# Designing a nanobody against a Saccharibacter ABM domain-containing protein

The target is an ABM domain-containing protein from Saccharibacter.

Target sequence: MTEAAGVTAIVTFPESRHDEGLSLFQRHLPMLRAYDGCRRFVVSHDIRARGVFTIHEEWVSEAHLDVHLKDKAITAIFAEIDALGGQITNIFTKEVHAS

Starting nanobody, numbered sequentially along the chain: QVQLVESGGGLVQAGGSLRLSCAASGYTDSIATMGWFRQAPGKEREGVAAMNIRFEITLYADSVKGRFTISRDKGKNTVYLQMDSLKPEDTATYYCAATNNFISLHGYDQWGQGTQVTVSS

A model of the two together, with the target as the first chain:
Amino acid sequence: MTEAAGVTAIVTFPESRHDEGLSLFQRHLPMLRAYDGCRRFVVSHDIRARGVFTIHEEWVSEAHLDVHLKDKAITAIFAEIDALGGQITNIFTKEVHAS
Amino acid sequence: QVQLVESGGGLVQAGGSLRLSCAASGYTDSIATMGWFRQAPGKEREGVAAMNIRFEITLYADSVKGRFTISRDKGKNTVYLQMDSLKPEDTATYYCAATNNFISLHGYDQWGQGTQVTVSS
């Protein structure tokens, strides 16, 4: 049985590249949200630190997330982030539910 | 503590091929990504190829795309760099490196000792 999967990420660009990073996410968000099994894909930026962005994702299953992460279009986005000096840290999560 | 050991360097003619290996040992649970870097005398070290170990997502420097391939063995903490169509400008010390970054050609903090690759005309 495949369970739903979450991703929480921080993407940090050099402060001078904030607007380029913002533009990168704005251009790609529609396609990112359209992947099969994507339930949520939200990008936010830190209001007190330029260049710092968070990503919160929810997927129907780990298998859907794996397919997404291995797609060539996603590899191209990772390359764009790297070219802007972006650093990505993330964790893969399961939702904690109330009892 | 992670230990990274490179092997496979040597002398090769232009147009030839070479395969580098990097074995990681020690506390490897925190490694997200392994990469290959190179440094020619008098130049800054530059990222060449990287692979996220769990997902096998790769990233290449433009100067080596189509000629170099990073790969790994299943079930081992070993990555390879297959270098084809080698040019004299590929001559450098090649380093294996590791990071907890998801995928990058920058910002690595664990390094091997390096292996020399020399490409003759």

All structures and binding outcomes here are computed predictions, and none has been measured in the lab.

## The CDR2 and CDR3 contacts

The first design makes the change F55W in CDR2, and it ranks about level with the starting nanobody. That sequence remains the reference, meaning the best design so far, on which each new change is made. The binder's Phe55 rests against target Leu69 and Phe92, and tryptophan reaches the same residues. There seems to be room for a larger ring, but no reward for it.

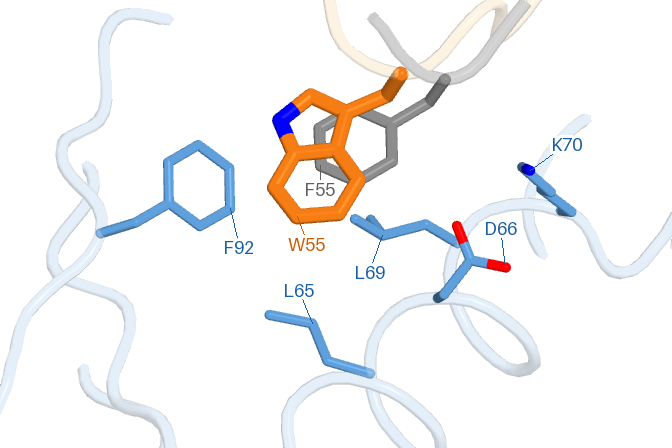
F55W near target Leu69 and Phe92, with the old side chain in gray, the new one in orange and target residues in blue. Throughout, dashed lines are the polar contacts of just the one model drawn; a bond that most other predictions lack is treated as absent in the text.

With L105K in CDR3, predicted binding is weaker, so the leucine stays. Both residues hydrogen-bond to target Asp82 through their backbone, and lysine adds packing and a salt bridge there. Meanwhile, the binder's His106 trades its bond to the Asp82 side chain for one to the backbone. The new charge pair may be disturbing an arrangement that already suits this aspartate.

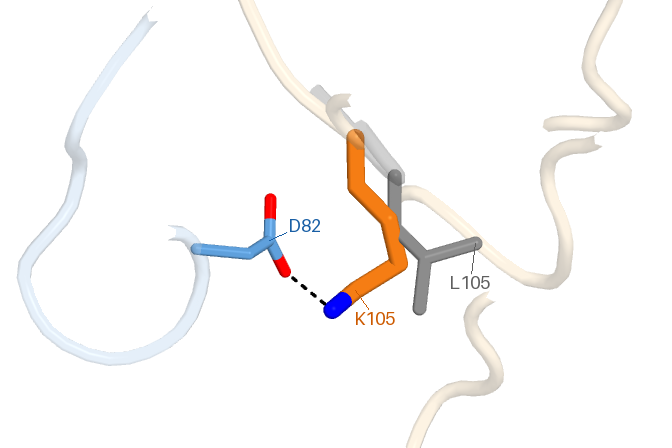
L105K beside target Asp82.

N101L, also in CDR3, is predicted to improve binding and becomes the reference. Asn101 lies against Gln87 on a target strand, hydrogen-bonding to it and to the backbone of Ile88. Leucine keeps only the packing on Gln87. Those hydrogen bonds may be worth little, since polar groups must give up bonds to water to form them.

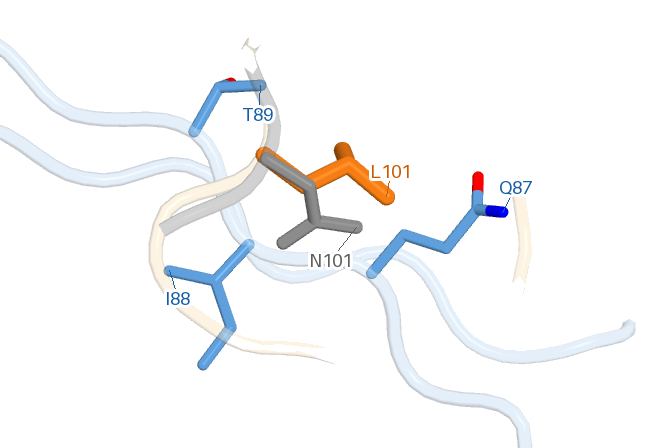
N101L alongside target Gln87, Ile88 and Thr89.

R54N in CDR2 leaves predicted binding essentially unchanged and is not kept. The binder's Arg54 only grazes target Phe92, and asparagine makes no consistent contact, which suggests a peripheral position.

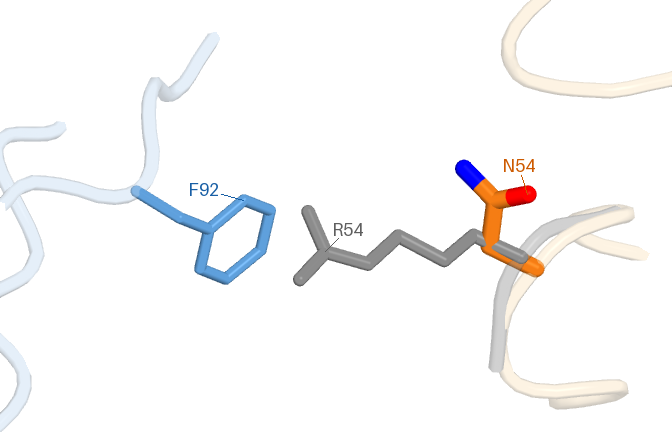
R54N near target Phe92.

## Around target Leu69, Phe78 and Asp82

The design with I57R ranks lower than the reference and is dropped. Ile57 in CDR2 sits against the target's helical residues Leu69 and Phe78. Arginine retains Phe78, reaches Ile74, and hydrogen-bonds to Thr75 and the backbones of Leu69 and Asp71, but it no longer packs against Leu69. A long, charged side chain is probably a poor substitute for compact hydrophobic contact here.

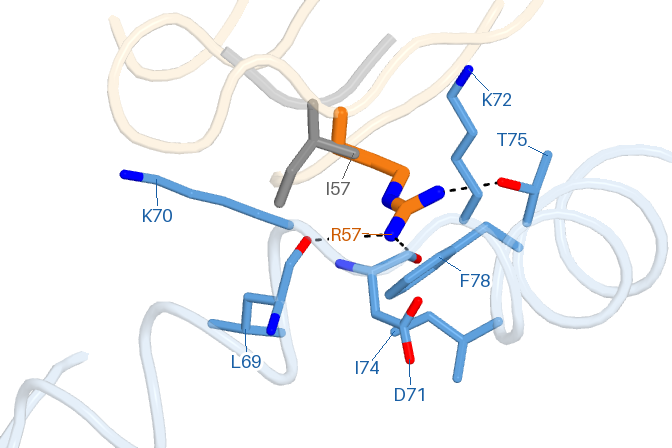
I57R among target Leu69, Asp71, Ile74, Thr75 and Phe78.

F102L in CDR3 is predicted to impair binding, so phenylalanine is retained. Phe102 spans helix and strand, contacting target Leu69, Phe78, Ile88 and Asn90 while its backbone hydrogen-bonds to that of Ile88. Leucine preserves the backbone bond and the packing on Phe78 and Ile88, but loses Leu69 and Asn90. It appears too small to fill the site.

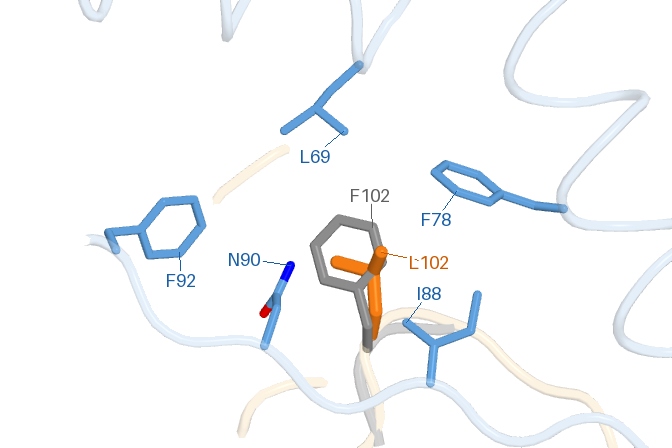
F102L with target Leu69, Phe78, Ile88 and Asn90.

Predicted binding is much weaker with L59K in CDR2, and the change is discarded. The binder's Leu59 lies over Ala79 and Asp82 on a target helix. The lysine design has no reliably predicted placement, so its contacts are unknown. Bringing a charge against the nonpolar alanine may be costly, even with an aspartate nearby.

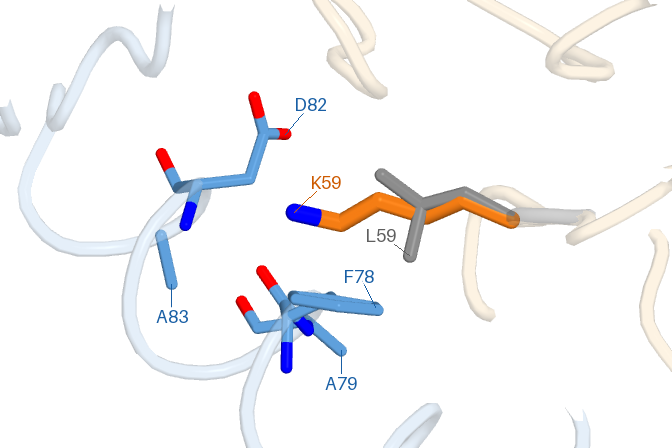
L59K laid onto the earlier design's pose, near target Phe78, Ala79 and Asp82.

H106V in CDR3 ranks far lower and is also set aside. The binder's His106 hydrogen-bonds to target Asp82, which a valine side chain cannot do. Losing that bond is a plausible cause, but the variant's complex is too uncertain to exclude an effect on loop shape.

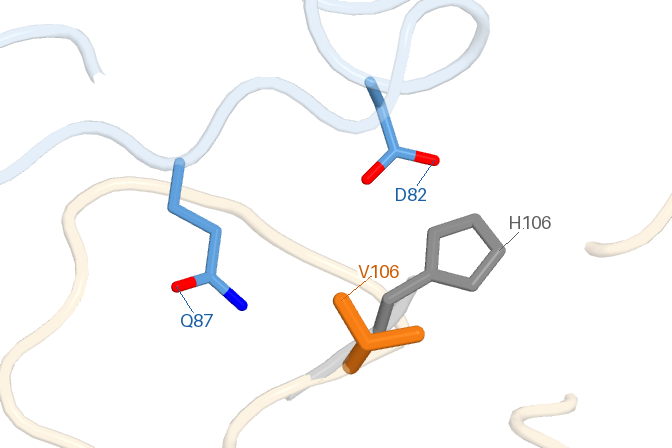
H106V near target Asp82 and Gln87.

F102K is predicted to impair binding severely, leaving the reference as it is. No trustworthy binding arrangement emerges. The likely problem is that lysine replaces the binder's ring with a charged chain in a largely nonpolar site, lined by target Leu69, Phe78 and Ile88.

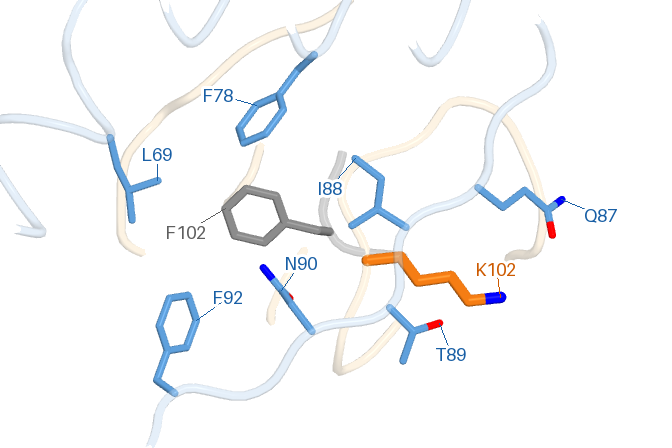
F102K with target Leu69, Phe78, Ile88 and Asn90.

With F55L, predicted binding is about the same, and the change is not adopted. In the current reference, Phe55 contacts target Asp66 as well as Leu69 and Phe92. Leucine merely brushes these and Lys70, and the binder's Phe102 loses its contact with Leu69. These losses do not explain the level result, although position 55 seems tolerant of different hydrophobic sizes.

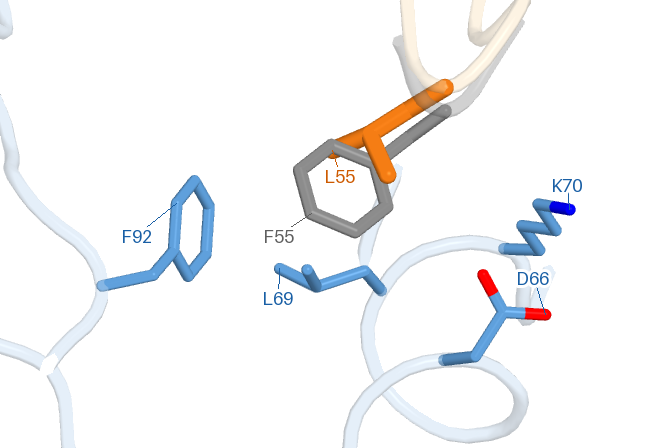
F55L near target Asp66, Leu69, Lys70 and Phe92.

L105H ranks lower, so the reference keeps its leucine. The backbone hydrogen bond to target Asp82 survives, and the contacts offer no explanation. Since lysine also does worse, the binder's Leu105 may help support the CDR3 loop in a way these more polar residues cannot.

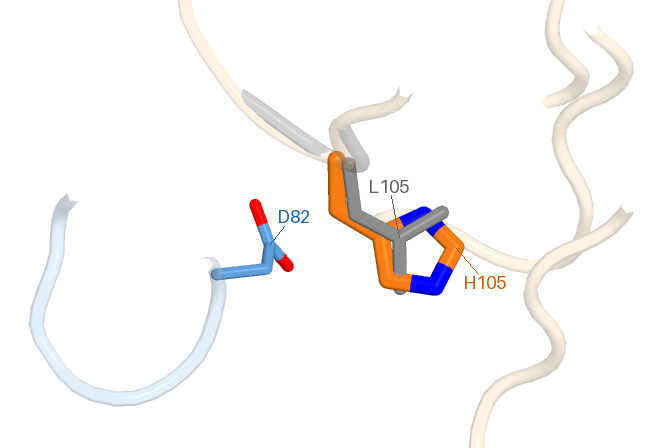
L105H beside target Asp82.

For L59R, predicted binding is far weaker, and the design is not pursued. Arginine keeps the leucine's contacts with target Ala79 and Asp82 and adds a salt bridge to Asp82. The binder's Arg54 also gains a salt bridge to target Glu62 and packs against Phe92. Contacts alone do not account for the drop, but together with L59K it suggests that position 59 accommodates positive charge poorly.

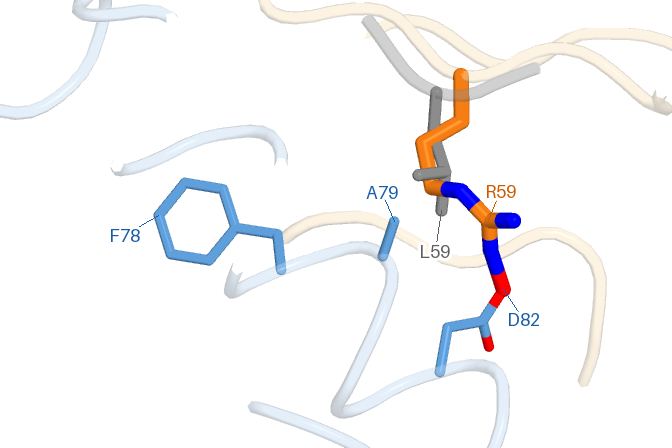
L59R over target Phe78, Ala79 and Asp82.

## The target strand and its neighbors

F102S ranks much lower and is not carried forward. The prediction cannot place this nanobody with confidence. Small, polar serine presumably leaves the space between target Leu69, Phe78 and Ile88 unfilled. At this binder position, leucine costs something and lysine or serine costs far more, pointing to a need for both bulk and hydrophobicity.

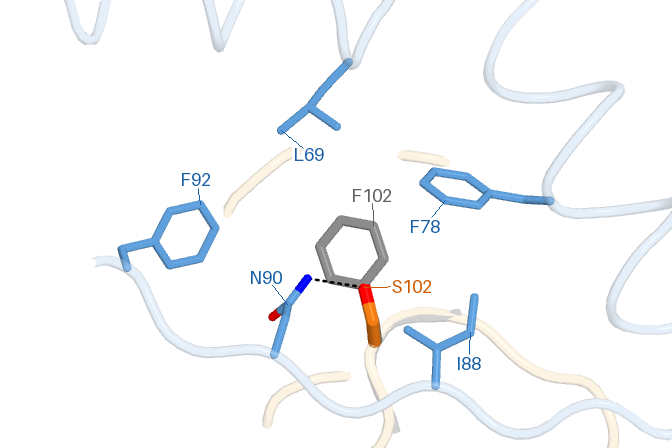
F102S with target Leu69, Phe78, Ile88 and Asn90.

L101Y makes no clear difference to predicted binding, so Leu101 remains. Tyrosine extends the packing from target Gln87 to Thr89. The binder's His106 also gains contact with target Gly85 and Gln87, including a hydrogen bond from its backbone to Gln87. Leucine may already supply what this part of the strand rewards.

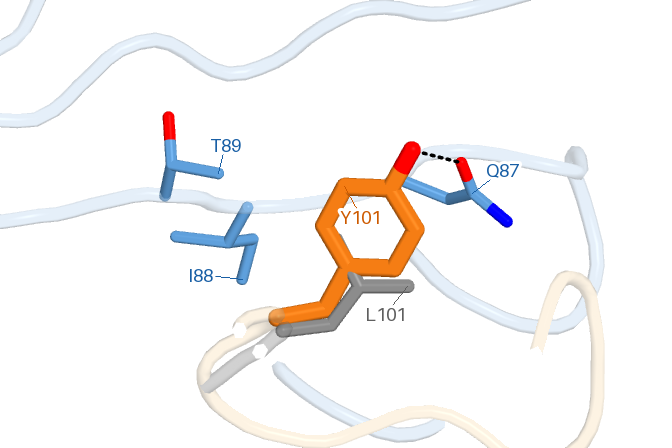
L101Y alongside target Gln87, Ile88 and Thr89.

The R54F design ranks about even with the reference and is not kept. Arginine's slight contact with target Phe92 disappears, and the new ring finds no steady partner. Charged, polar and aromatic residues thus fare alike at binder position 54, consistent with a minor role.

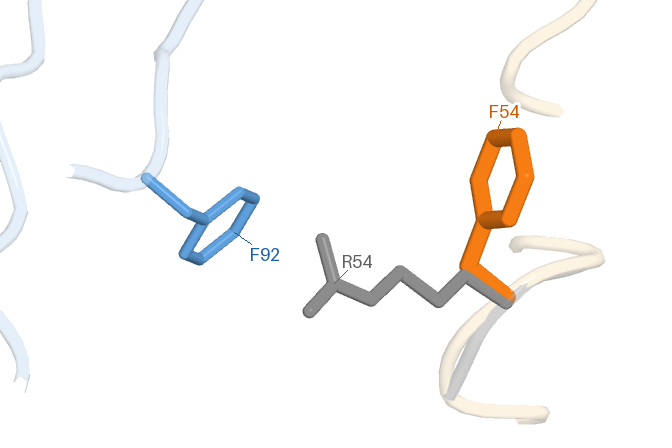
R54F near target Phe92.

## The helical face at Phe78 and Ala79

I103T in CDR3 is predicted to impair binding greatly, so isoleucine stays. The binder's Ile103 packs against target Phe78, whereas the threonine design gives no dependable pose. Threonine has similar branching but is smaller and carries a hydroxyl group, so it probably covers the aromatic ring poorly.

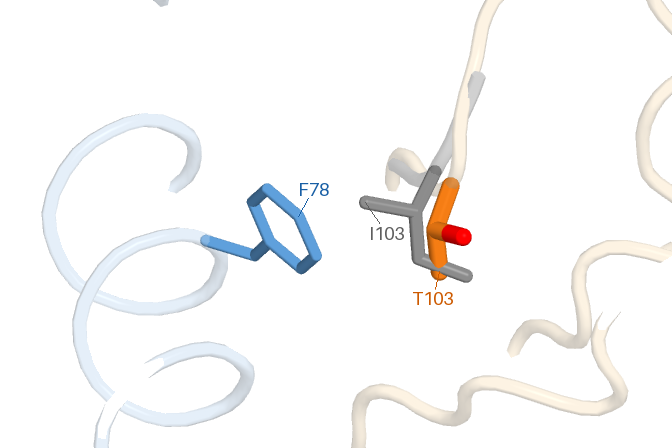
I103T beside target Phe78.

Predicted binding is stronger with I57V, which joins N101L in the reference. Valine contacts target Leu69 and Phe78 just as isoleucine does, so the gain is not apparent from the contacts. With one carbon fewer, it may fit more comfortably while staying nonpolar, an idea that also fits the lower rank of the long, charged arginine.

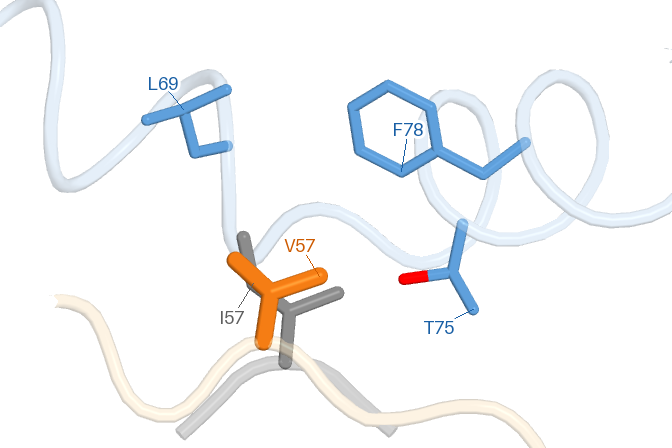
I57V with target Leu69, Thr75 and Phe78.

L59M ranks higher and is added to the reference. In the design it is made from, Leu59 contacts target Phe78, Ala79 and Asp82, and methionine meets the same residues. Its flexible, unbranched chain may follow the helix surface more closely, without the charge that lysine and arginine bring.

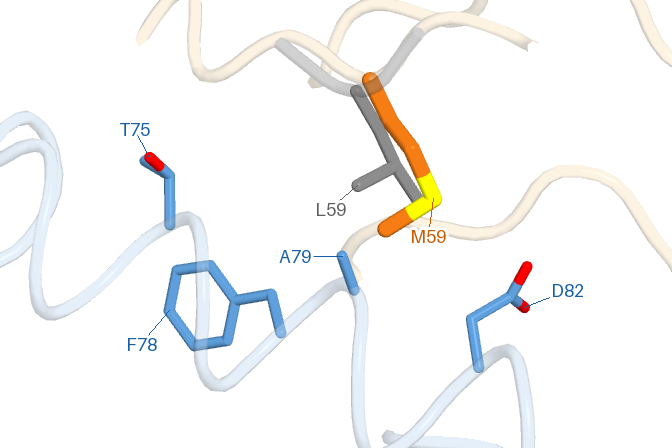
L59M over target Thr75, Phe78, Ala79 and Asp82.

L101N restores the binder's original residue, and predicted binding is weaker, so leucine is retained. Asparagine packs against target Gln87 and regains a hydrogen bond to it, though not the one to the Ile88 backbone. Leucine therefore outranks asparagine both before and after the CDR2 changes, supporting the inference that nonpolar packing is worth more here than hydrogen bonding.

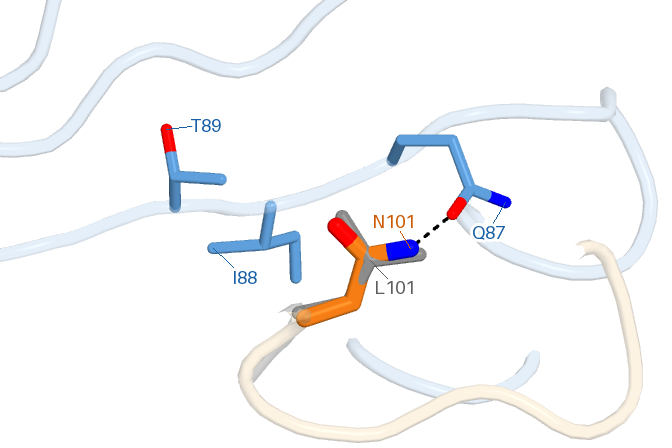
L101N alongside target Gln87, Ile88 and Thr89.

## What the target wants from a binder

The best design is I57V+L59M+N101L. It ranks far higher than the starting nanobody, and its interface is predicted with confidence.

Final sequence: QVQLVESGGGLVQAGGSLRLSCAASGYTDSIATMGWFRQAPGKEREGVAAMNIRFEVTMYADSVKGRFTISRDKGKNTVYLQMDSLKPEDTATYYCAATNLFISLHGYDQWGQGTQVTVSS

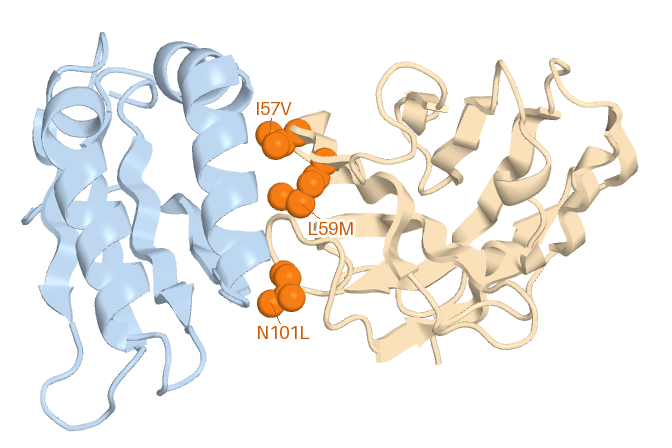
The whole final complex, with the target pale blue, the binder pale orange and the side chains changed by I57V+L59M+N101L as orange spheres.

The predictions favor close hydrophobic coverage of target Leu69, Phe78, Ala79 and Ile88. In the binder's CDR3, that means a large nonpolar ring at 102, with its backbone bonded to target Ile88, and a hydrophobic isoleucine at 103. In CDR2, they favor compact valine at 57 and flexible, uncharged methionine at 59. Against target Gln87, leucine or tyrosine serves at binder position 101.

The polar anchor appears to be target Asp82, which hydrogen-bonds to the binder's Ser104, His106 and the backbone of Leu105. The predictions favor keeping His106 and Leu105, while Ser104 is untested. Binder position 55 accepts phenylalanine, tryptophan or leucine, and position 54 is indifferent among the residues tried.

What the predictions disfavor is smaller or polar replacements at binder positions 102 and 103, and positive charges at 57, 59, 102 or 105. Even a new salt bridge to target Asp82 comes with weaker predicted binding, so a well-fitted nonpolar side chain looks like a better choice than an extra polar contact.